A lone aspartate sits among the leucines and phenylalanines of a helix on our target, ABC-three component system middle component 6 from Lysinibacillus. Its negative charge interrupts an otherwise greasy surface. All the structures and binding effects we discuss come from computation rather than measurement.

The target sequence is: MLIINDLKKPQNTVIYCAACILLILNKFGRSMSVDILFNSIRVEYSKNMDYTDFILALDFLFLLGKINFDEKEKICLLED

We start from this four-helix minibinder of 82 residues: MSLKEIVKFLKKLYKKHGINLDDKEIEERAKEMFEIMKKLKNVENEEELDELVKELEENFGIPEEIAREVIEQQKKKLEELQ

Predicted starting complex, target first:
Amino acid sequence: MLIINDLKKPQNTVIYCAACILLILNKFGRSMSVDILFNSIRVEYSKNMDYTDFILALDFLFLLGKINFDEKEKICLLED
Amino acid sequence: MSLKEIVKFLKKLYKKHGINLDDKEIEERAKEMFEIMKKLKNVENEEELDELVKELEENFGIPEEIAREVIEQQKKKLEELQ
């Protein structure tokens, strides 16, 4: 096991957070404000989720074409 | 997706939600993301794959094992659309 692998628990990683974002948007509402989304992740999945990792997860999901802001500046899940 | 669209997204996200980067820093981040997006669409060999895997880790904190899976899935999605 590499030292880097020991620096973070799986539930405290950007990729875990990205998965949580998709699950929450699919299950609870396909459009949410950034603050509500972050709070939902901390309540439902990872109470210690780091805000910077959450922001990076949004960057990553946007790059993949999975999310964007809608006209009300909420994070919206994009469908194919 | 264009570089301008990436800049617009990052400005909305960073400036409203407490990320203290100026316009130049946001634009540089957007350029990095734009180059990664282009590489995701065009990776052709193992050397390019290895480089892209490291870039995903550096820019997003994605572990290399998962970055490889992400790249493979993006290639399959593009092939299905064509």
């Amino acid at each position: 096991m590499l030292i880097i692998n020991d620096l973070k628990k799986p539930q405290n990683t950007v990729i875990y957070c990205a998965a949580c974002i998709l699950l929450i948007l699919n299950k609870f509402g396909r459009s949410m404000s950034v603050d509500i989304l972050f709070n939902s992740i901390r309540v439902e999945y990872s109470k210690n989720m780091d805000y910077t990792d959450f922001i990076l997860a949004l960057d990553f999901l946007f790059l993949l074409g999975k999310i964007n802001f809608d006209e009300k500046e909420k994070i919206c899940l994009l469908e194919d | 997706m264009s570089l301008k669209e990436i800049v617009k997204f990052l400005k909305k996200l960073y400036k409203k939600h407490g990320i203290n980067l100026d316009d130049k820093e946001i634009e540089e981040r957007a350029k990095e993301m734009f180059e990664i997006m282009k590489k995701l669409k065009n990776v052709e060999n193992e050397e390019e794959l290895d480089e892209l895997v490291k870039e995903l880790e550096e820019n997003f904190g994605i572990p290399e094992e998962i970055a490889r899976e992400v790249i493979e899935q993006q290639k399959k999605k593009l092939e299905e659309l064509q």

That aspartate is the target's Asp59. Every mutation is in the binder, and each mutant is compared with the parent sequence, meaning the best design so far.

Is glutamate 5 to glutamine, together with methionine 37 to lysine, a neutral change for binding? No, it is predicted to be beneficial, and this mutant becomes the parent sequence. Position 5, in the first helix, only grazes the target's Phe62 before and after. In the second helix, Lys37 rests on the target's Leu63 as methionine does, but adds a hydrogen bond to its backbone. That bond plausibly outweighs a lost contact between the binder's Val70 and the target's Leu64, though neither mutation is tested alone.

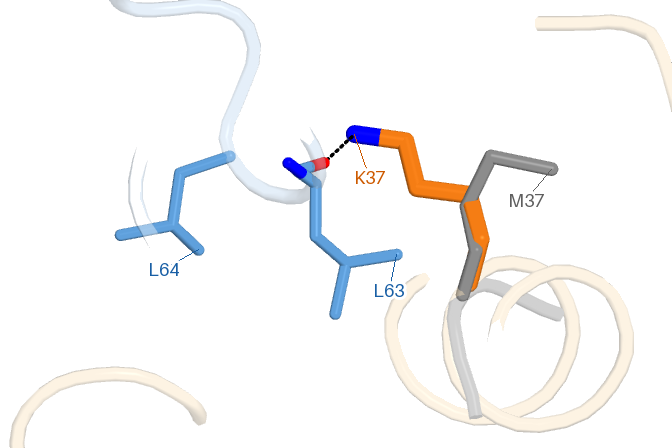
Methionine 37 to lysine near the target's Leu63 and Leu64, with the old side chain gray, the new one orange and target residues blue. In every panel, a dashed line is a polar contact in that particular model; the description keeps to bonds found in a majority of the models.

How does isoleucine 19 to methionine change affinity? It probably leaves it unchanged, so the parent sequence stays. This loop residue trades contact with the target's Ile55 for contact with its Thr52, apparently an even exchange. The binder's Val70 also returns to the target's Leu64.

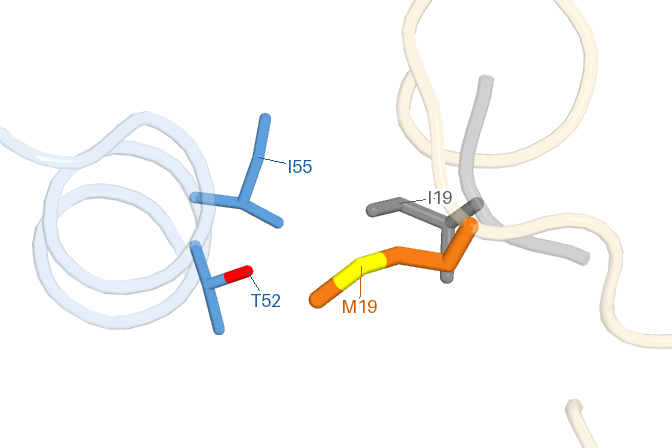
Isoleucine 19 to methionine beside the target's Thr52 and Ile55.

Can you tell me whether leucine 10 to valine, with isoleucine 36 to valine, improves or worsens binding? The prediction is that it worsens it, and we keep neither. Position 10 loses its faint contact with the target's Asp59, while Val36 sits more firmly against the target's Leu63. These contacts hardly explain a decline; perhaps the smaller side chains loosen the binder's own core.

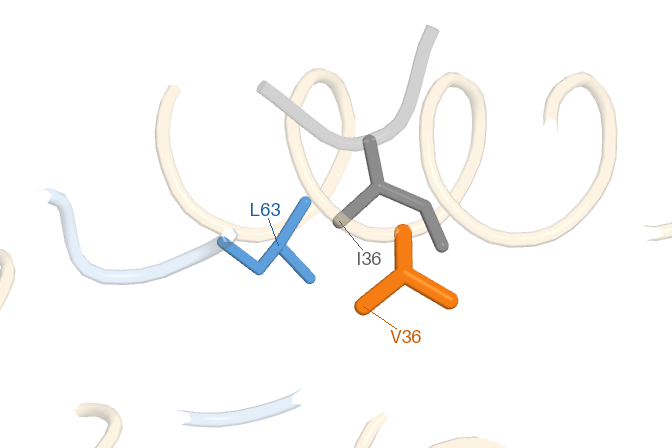
Isoleucine 36 to valine next to the target's Leu63.

Should we expect arginine 29 to glutamine, with leucine 56 to glutamate, to boost binding? No, expect a steep decline, and we discard the mutant. In the parent sequence, Arg29 forms a salt bridge from the second helix to the target's Asp59, and Leu56, in the third helix, brushes the target's Phe60. The mutant cannot be placed reliably on the target. Either losing the positive charge or bringing a negative one near a hydrophobic patch could be responsible.

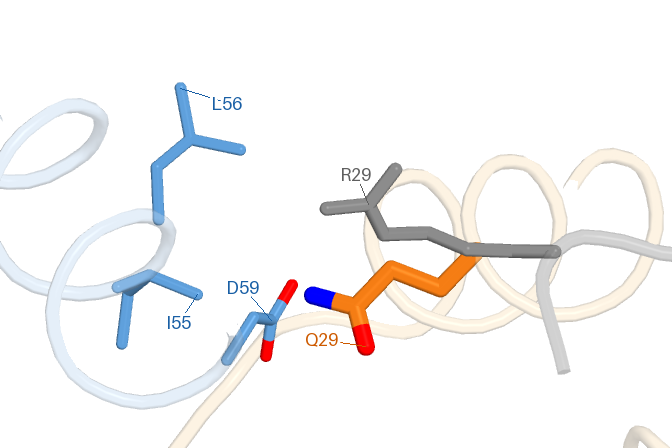
Arginine 29 to glutamine, laid onto the parent's pose, with the target's Ile55, Leu56 and Asp59.

Is the lysine 16 to histidine mutant predicted to strengthen or weaken binding? Neither, so we leave it behind. The first helix gives up a salt bridge to the target's Glu73, which histidine scarcely reaches. Such a bridge may be worth little if water competes for both charges, or new packing by the binder's His17 and Val70 may compensate.

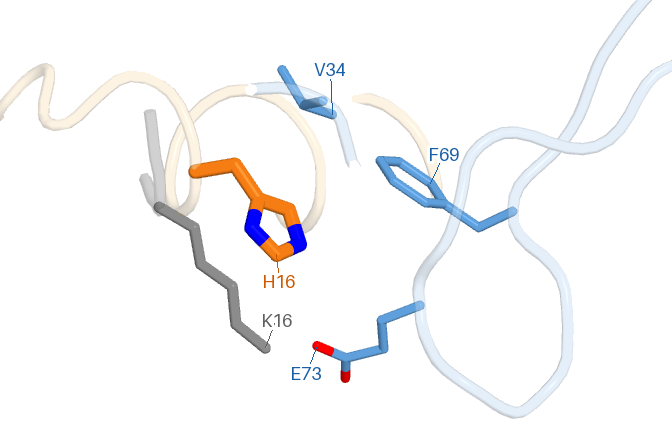
Lysine 16 to histidine near the target's Val34, Phe69 and Glu73.

Would someone kindly tell me whether phenylalanine 9 to tyrosine loses or gains affinity? The model sees neither gain nor loss, and the parent sequence stands. Phe9, in the first helix, nestles among the target's Leu58, Phe62, Ile67 and Phe69. Tyrosine keeps most of that packing, touches Asp59 and hydrogen-bonds to the backbone of Leu58. The new bond may merely repay the cost of taking a hydroxyl out of water.

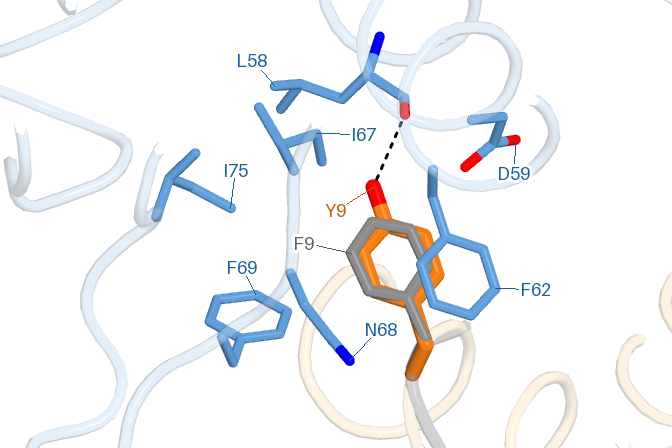
Phenylalanine 9 to tyrosine among the target's Leu58, Asp59, Phe62, Ile67 and Phe69.

Is phenylalanine 9 to methionine, paired with isoleucine 19 to methionine, a neutral change? No, it is predicted to be severely detrimental, and we drop it. The parent's contacts with the target's Phe62 and Phe69 cluster and with its Ile55 give way to an uncertain pose. Since Met19 alone is neutral, suspicion falls on position 9, where a flexible chain probably cannot stand in for a broad, rigid ring.

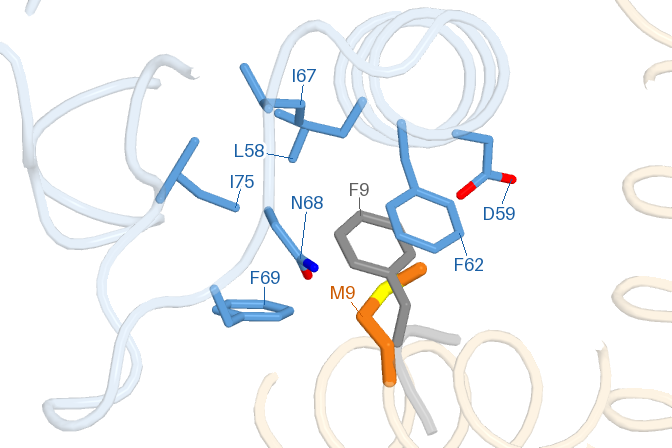
Phenylalanine 9 to methionine, laid onto the parent's pose, with the target's Leu58, Phe62, Ile67 and Phe69.

How does phenylalanine 60 to lysine change affinity? It probably lowers it greatly, so we keep phenylalanine. From the third helix, the binder's Phe60 lies against the target's Asp59, Phe60 and Leu63. With lysine, no dependable pose emerges. A nearby acid might seem to invite a positive charge, but the other neighbors are hydrophobic and likely favor the ring.

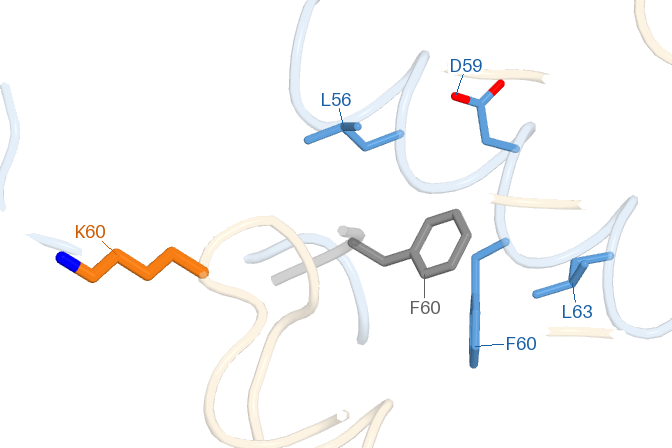
Phenylalanine 60 to lysine, laid onto the parent's pose, with the target's Leu56, Asp59, Phe60 and Leu63.

Can you tell me whether phenylalanine 60 to arginine improves or worsens binding? It worsens it sharply in the model, and is also set aside. Arginine's flat tip can stack on aromatic rings, yet here too the pose is uncertain. Flatness and a charge opposite to the target's Asp59 appear insufficient to replace the phenyl ring.

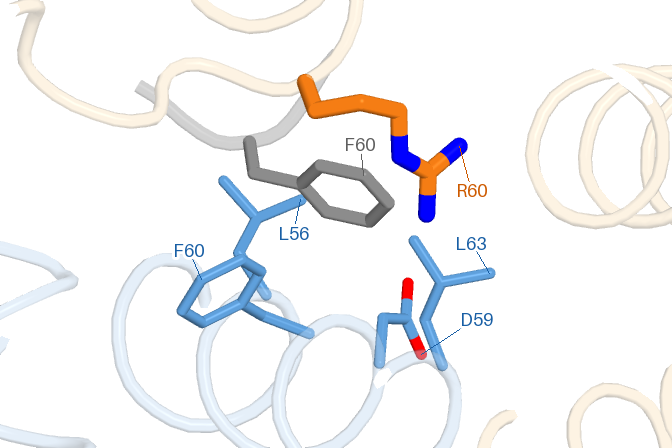
Phenylalanine 60 to arginine, laid onto the parent's pose, with the target's Leu56, Asp59, Phe60 and Leu63.

Should we expect phenylalanine 60 to leucine to boost binding? No, expect a large decline, which leaves the parent sequence in place. The binder shifts on the target, and leucine finds no lasting contact to replace those with the target's Asp59, Phe60 and Leu63. Leucine is hydrophobic, so charge cannot be the whole story at this position. All three substitutions suggest that the ring's size and shape matter.

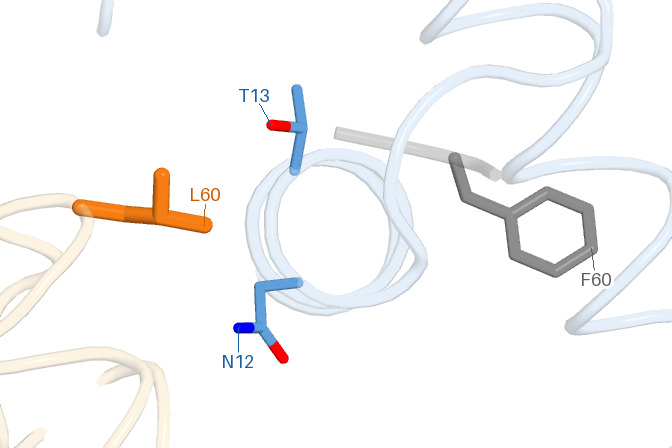
Phenylalanine 60 to leucine, with the old binder laid onto the new pose, near the target's Asn12 and Thr13.

Is the histidine 17 to alanine mutant predicted to strengthen or weaken binding? It is predicted to strengthen it, and becomes our parent sequence. His17, late in the first helix, touches the target's Val34 and makes a backbone hydrogen bond with its Tyr51. Alanine instead packs against Tyr51 and Ile55, while the binder's Lys12 gains packing on the target's Glu73, and Lys16 on both Phe69 and Glu73. A smaller side chain seems to let this helix settle closer.

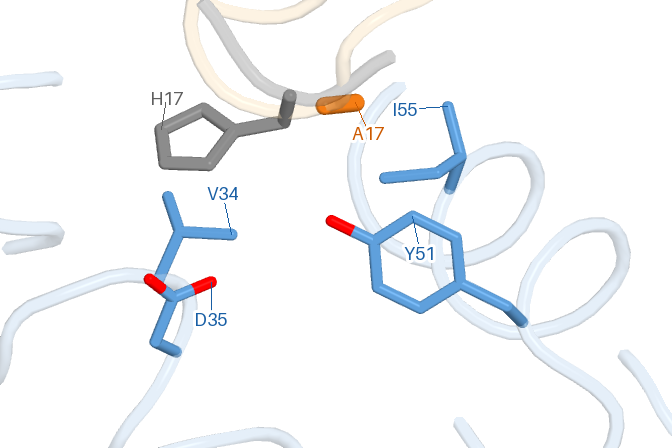
Histidine 17 to alanine among the target's Val34, Asp35, Tyr51 and Ile55.

Could you please tell me whether tyrosine 14 to arginine, with isoleucine 66 to glutamate, loses or gains affinity? Neither is predicted, and we adopt neither mutation. Tyr14 packs on the target's Ile55 and Asp59 and hydrogen-bonds to the latter; arginine replaces this with a salt bridge to Asp59. In the fourth helix, Glu66 still leans on the target's Ile15, and the binder's Ile62 picks up the target's Val14. Both mutations may be tolerated, or their effects may cancel.

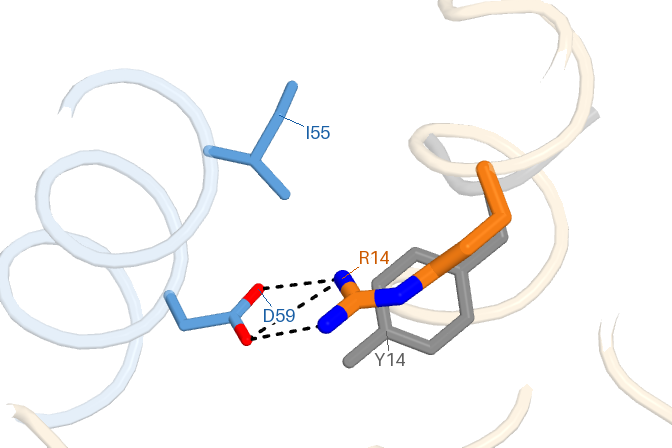
Tyrosine 14 to arginine beside the target's Ile55 and Asp59.

Is glutamate 72 to lysine a neutral change? Yes, it is predicted to be neutral, so the parent sequence holds. Neither side chain at this fourth-helix position steadily touches the target, which probably explains why reversing the charge matters so little. A new contact between the binder's Lys77 and the target's Asp80 brings no evident benefit.

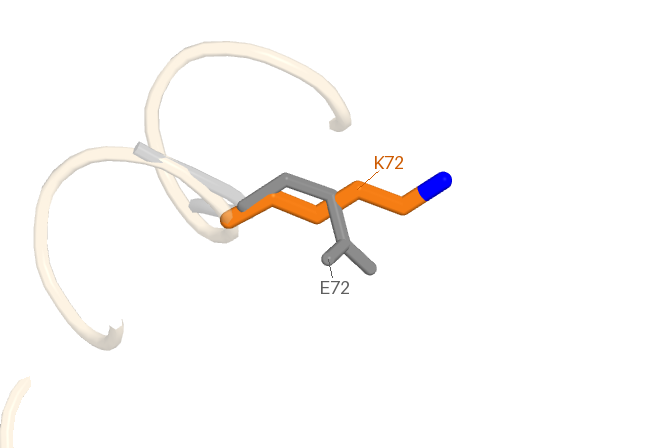
Glutamate 72 to lysine, with no target residue close enough to draw.

How does leucine 40 to alanine, with glutamine 74 to leucine, change affinity? It probably lowers it, and we pass over the pair. Leu74 turns a glancing contact with the target's Leu64 into real packing, but Ala40, in the second helix, loses leucine's light touch on the target's Leu63 and Leu64. Shrinking position 40 may leave a gap, though we cannot separate the two effects.

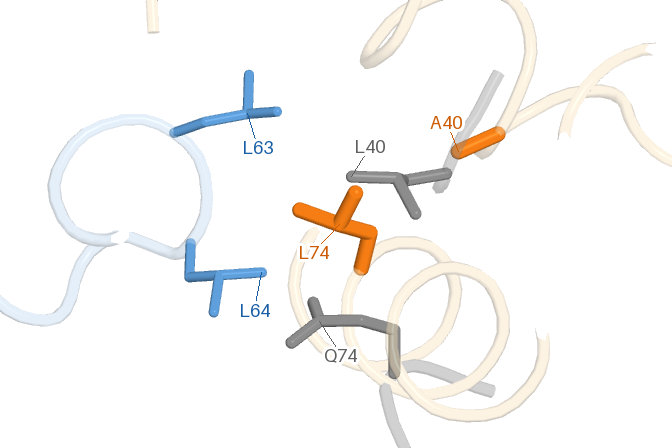
Glutamine 74 to leucine and leucine 40 to alanine near the target's Leu63 and Leu64.

Can you tell me whether phenylalanine 9 to glycine, with leucine 40 to phenylalanine, improves or worsens binding? It worsens predicted binding greatly, and we reject it. Phe40 packs against the target's Leu63 and Leu64, but Gly9 only skims the target's Phe62 and Phe69. The binder's Met1, Lys12 and Lys16 lose contacts too, although Lys16 gains the target's Val34. Glycine both removes the ring and tends to destabilize helices, making it the likelier cause.

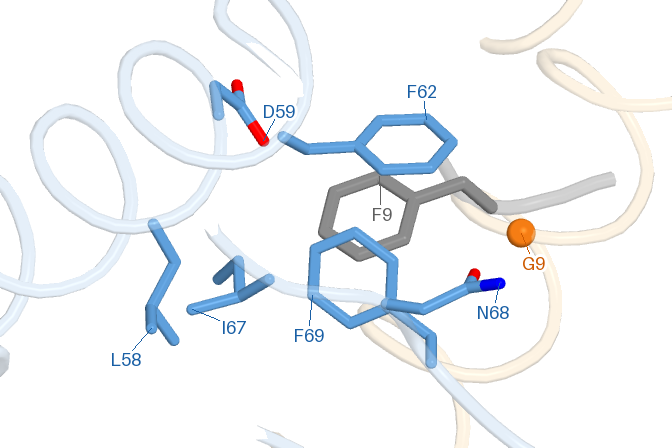
Phenylalanine 9 to glycine among the target's Leu58, Phe62, Ile67 and Phe69.

Should we expect methionine 1 to isoleucine, with isoleucine 66 to leucine, to boost binding? No, expect a decline, so both stay out. Met1 spans the target's Phe62 and Leu63, whereas the shorter, branched isoleucine reaches only Phe62. Leu66 keeps the contact with the target's Ile15. The lost reach is a reasonable explanation, though an unproven one.

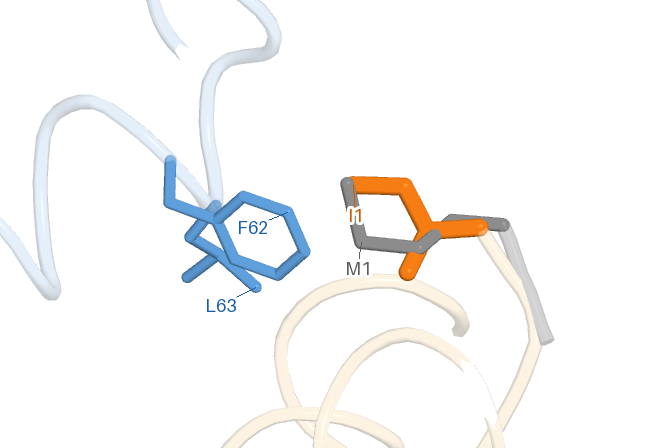
Methionine 1 to isoleucine beside the target's Phe62 and Leu63.

Is the mutant with leucine 13 to methionine and arginine 29 to phenylalanine predicted to strengthen or weaken binding? It is predicted to weaken it drastically, and is not kept. In the parent sequence, Leu13 fits against the target's Ile55, Leu58 and Phe69, and Arg29 pairs with the target's Asp59. The mutant has no trustworthy pose. Both mutants lacking Arg29 fare this way, which implicates the salt bridge, but each carries a second mutation.

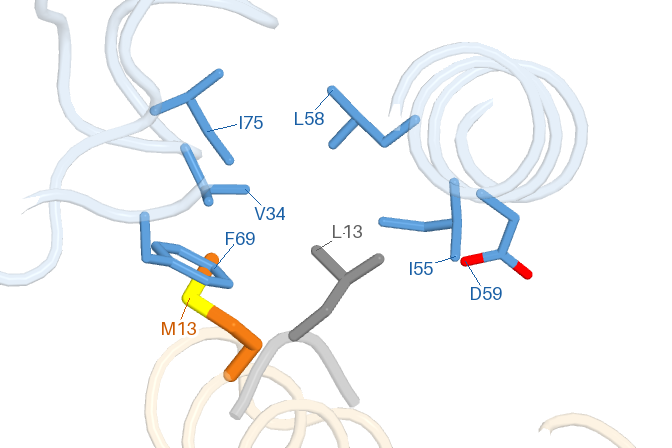
Leucine 13 to methionine, laid onto the parent's pose, with the target's Val34, Ile55, Leu58 and Phe69.

The best design overall carries glutamate 5 to glutamine, histidine 17 to alanine and methionine 37 to lysine. It is predicted to bind better than the starting design, with a confidently modelled interface.

Its sequence is: MSLKQIVKFLKKLYKKAGINLDDKEIEERAKEMFEIKKKLKNVENEEELDELVKELEENFGIPEEIAREVIEQQKKKLEELQ

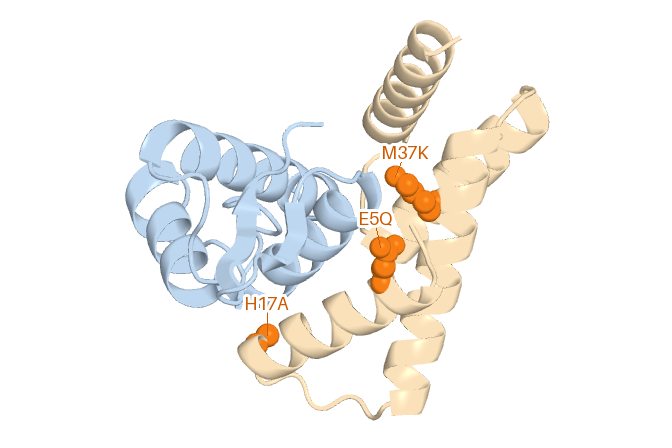
The final complex, with the target pale blue, the binder pale orange and side chains that differ from the start as orange spheres.

What, then, does this target want from a binder? The predictions favor two aromatic anchors: phenylalanine or tyrosine at binder position 9, against the target's Phe62, Ile67 and Phe69, and phenylalanine at position 60, against the target's Phe60 and Leu63. They favor keeping polar partners for the target's Asp59, namely arginine at 29 and tyrosine or possibly arginine at 14. A small alanine suits position 17, and lysine at 37, tested only alongside Gln5, offers a hydrogen bond to the backbone of the target's Leu63.

On evidence from paired mutations only, they also favor retaining the binder's Met1, Leu10, Leu13, Ile36, Leu40 and Leu56. Positions 16, 19 and 72 appear more forgiving. Above all, the predictions argue against replacing either anchor with a nonaromatic side chain, whether charged or hydrophobic, and against giving up the arginine that meets the target's Asp59.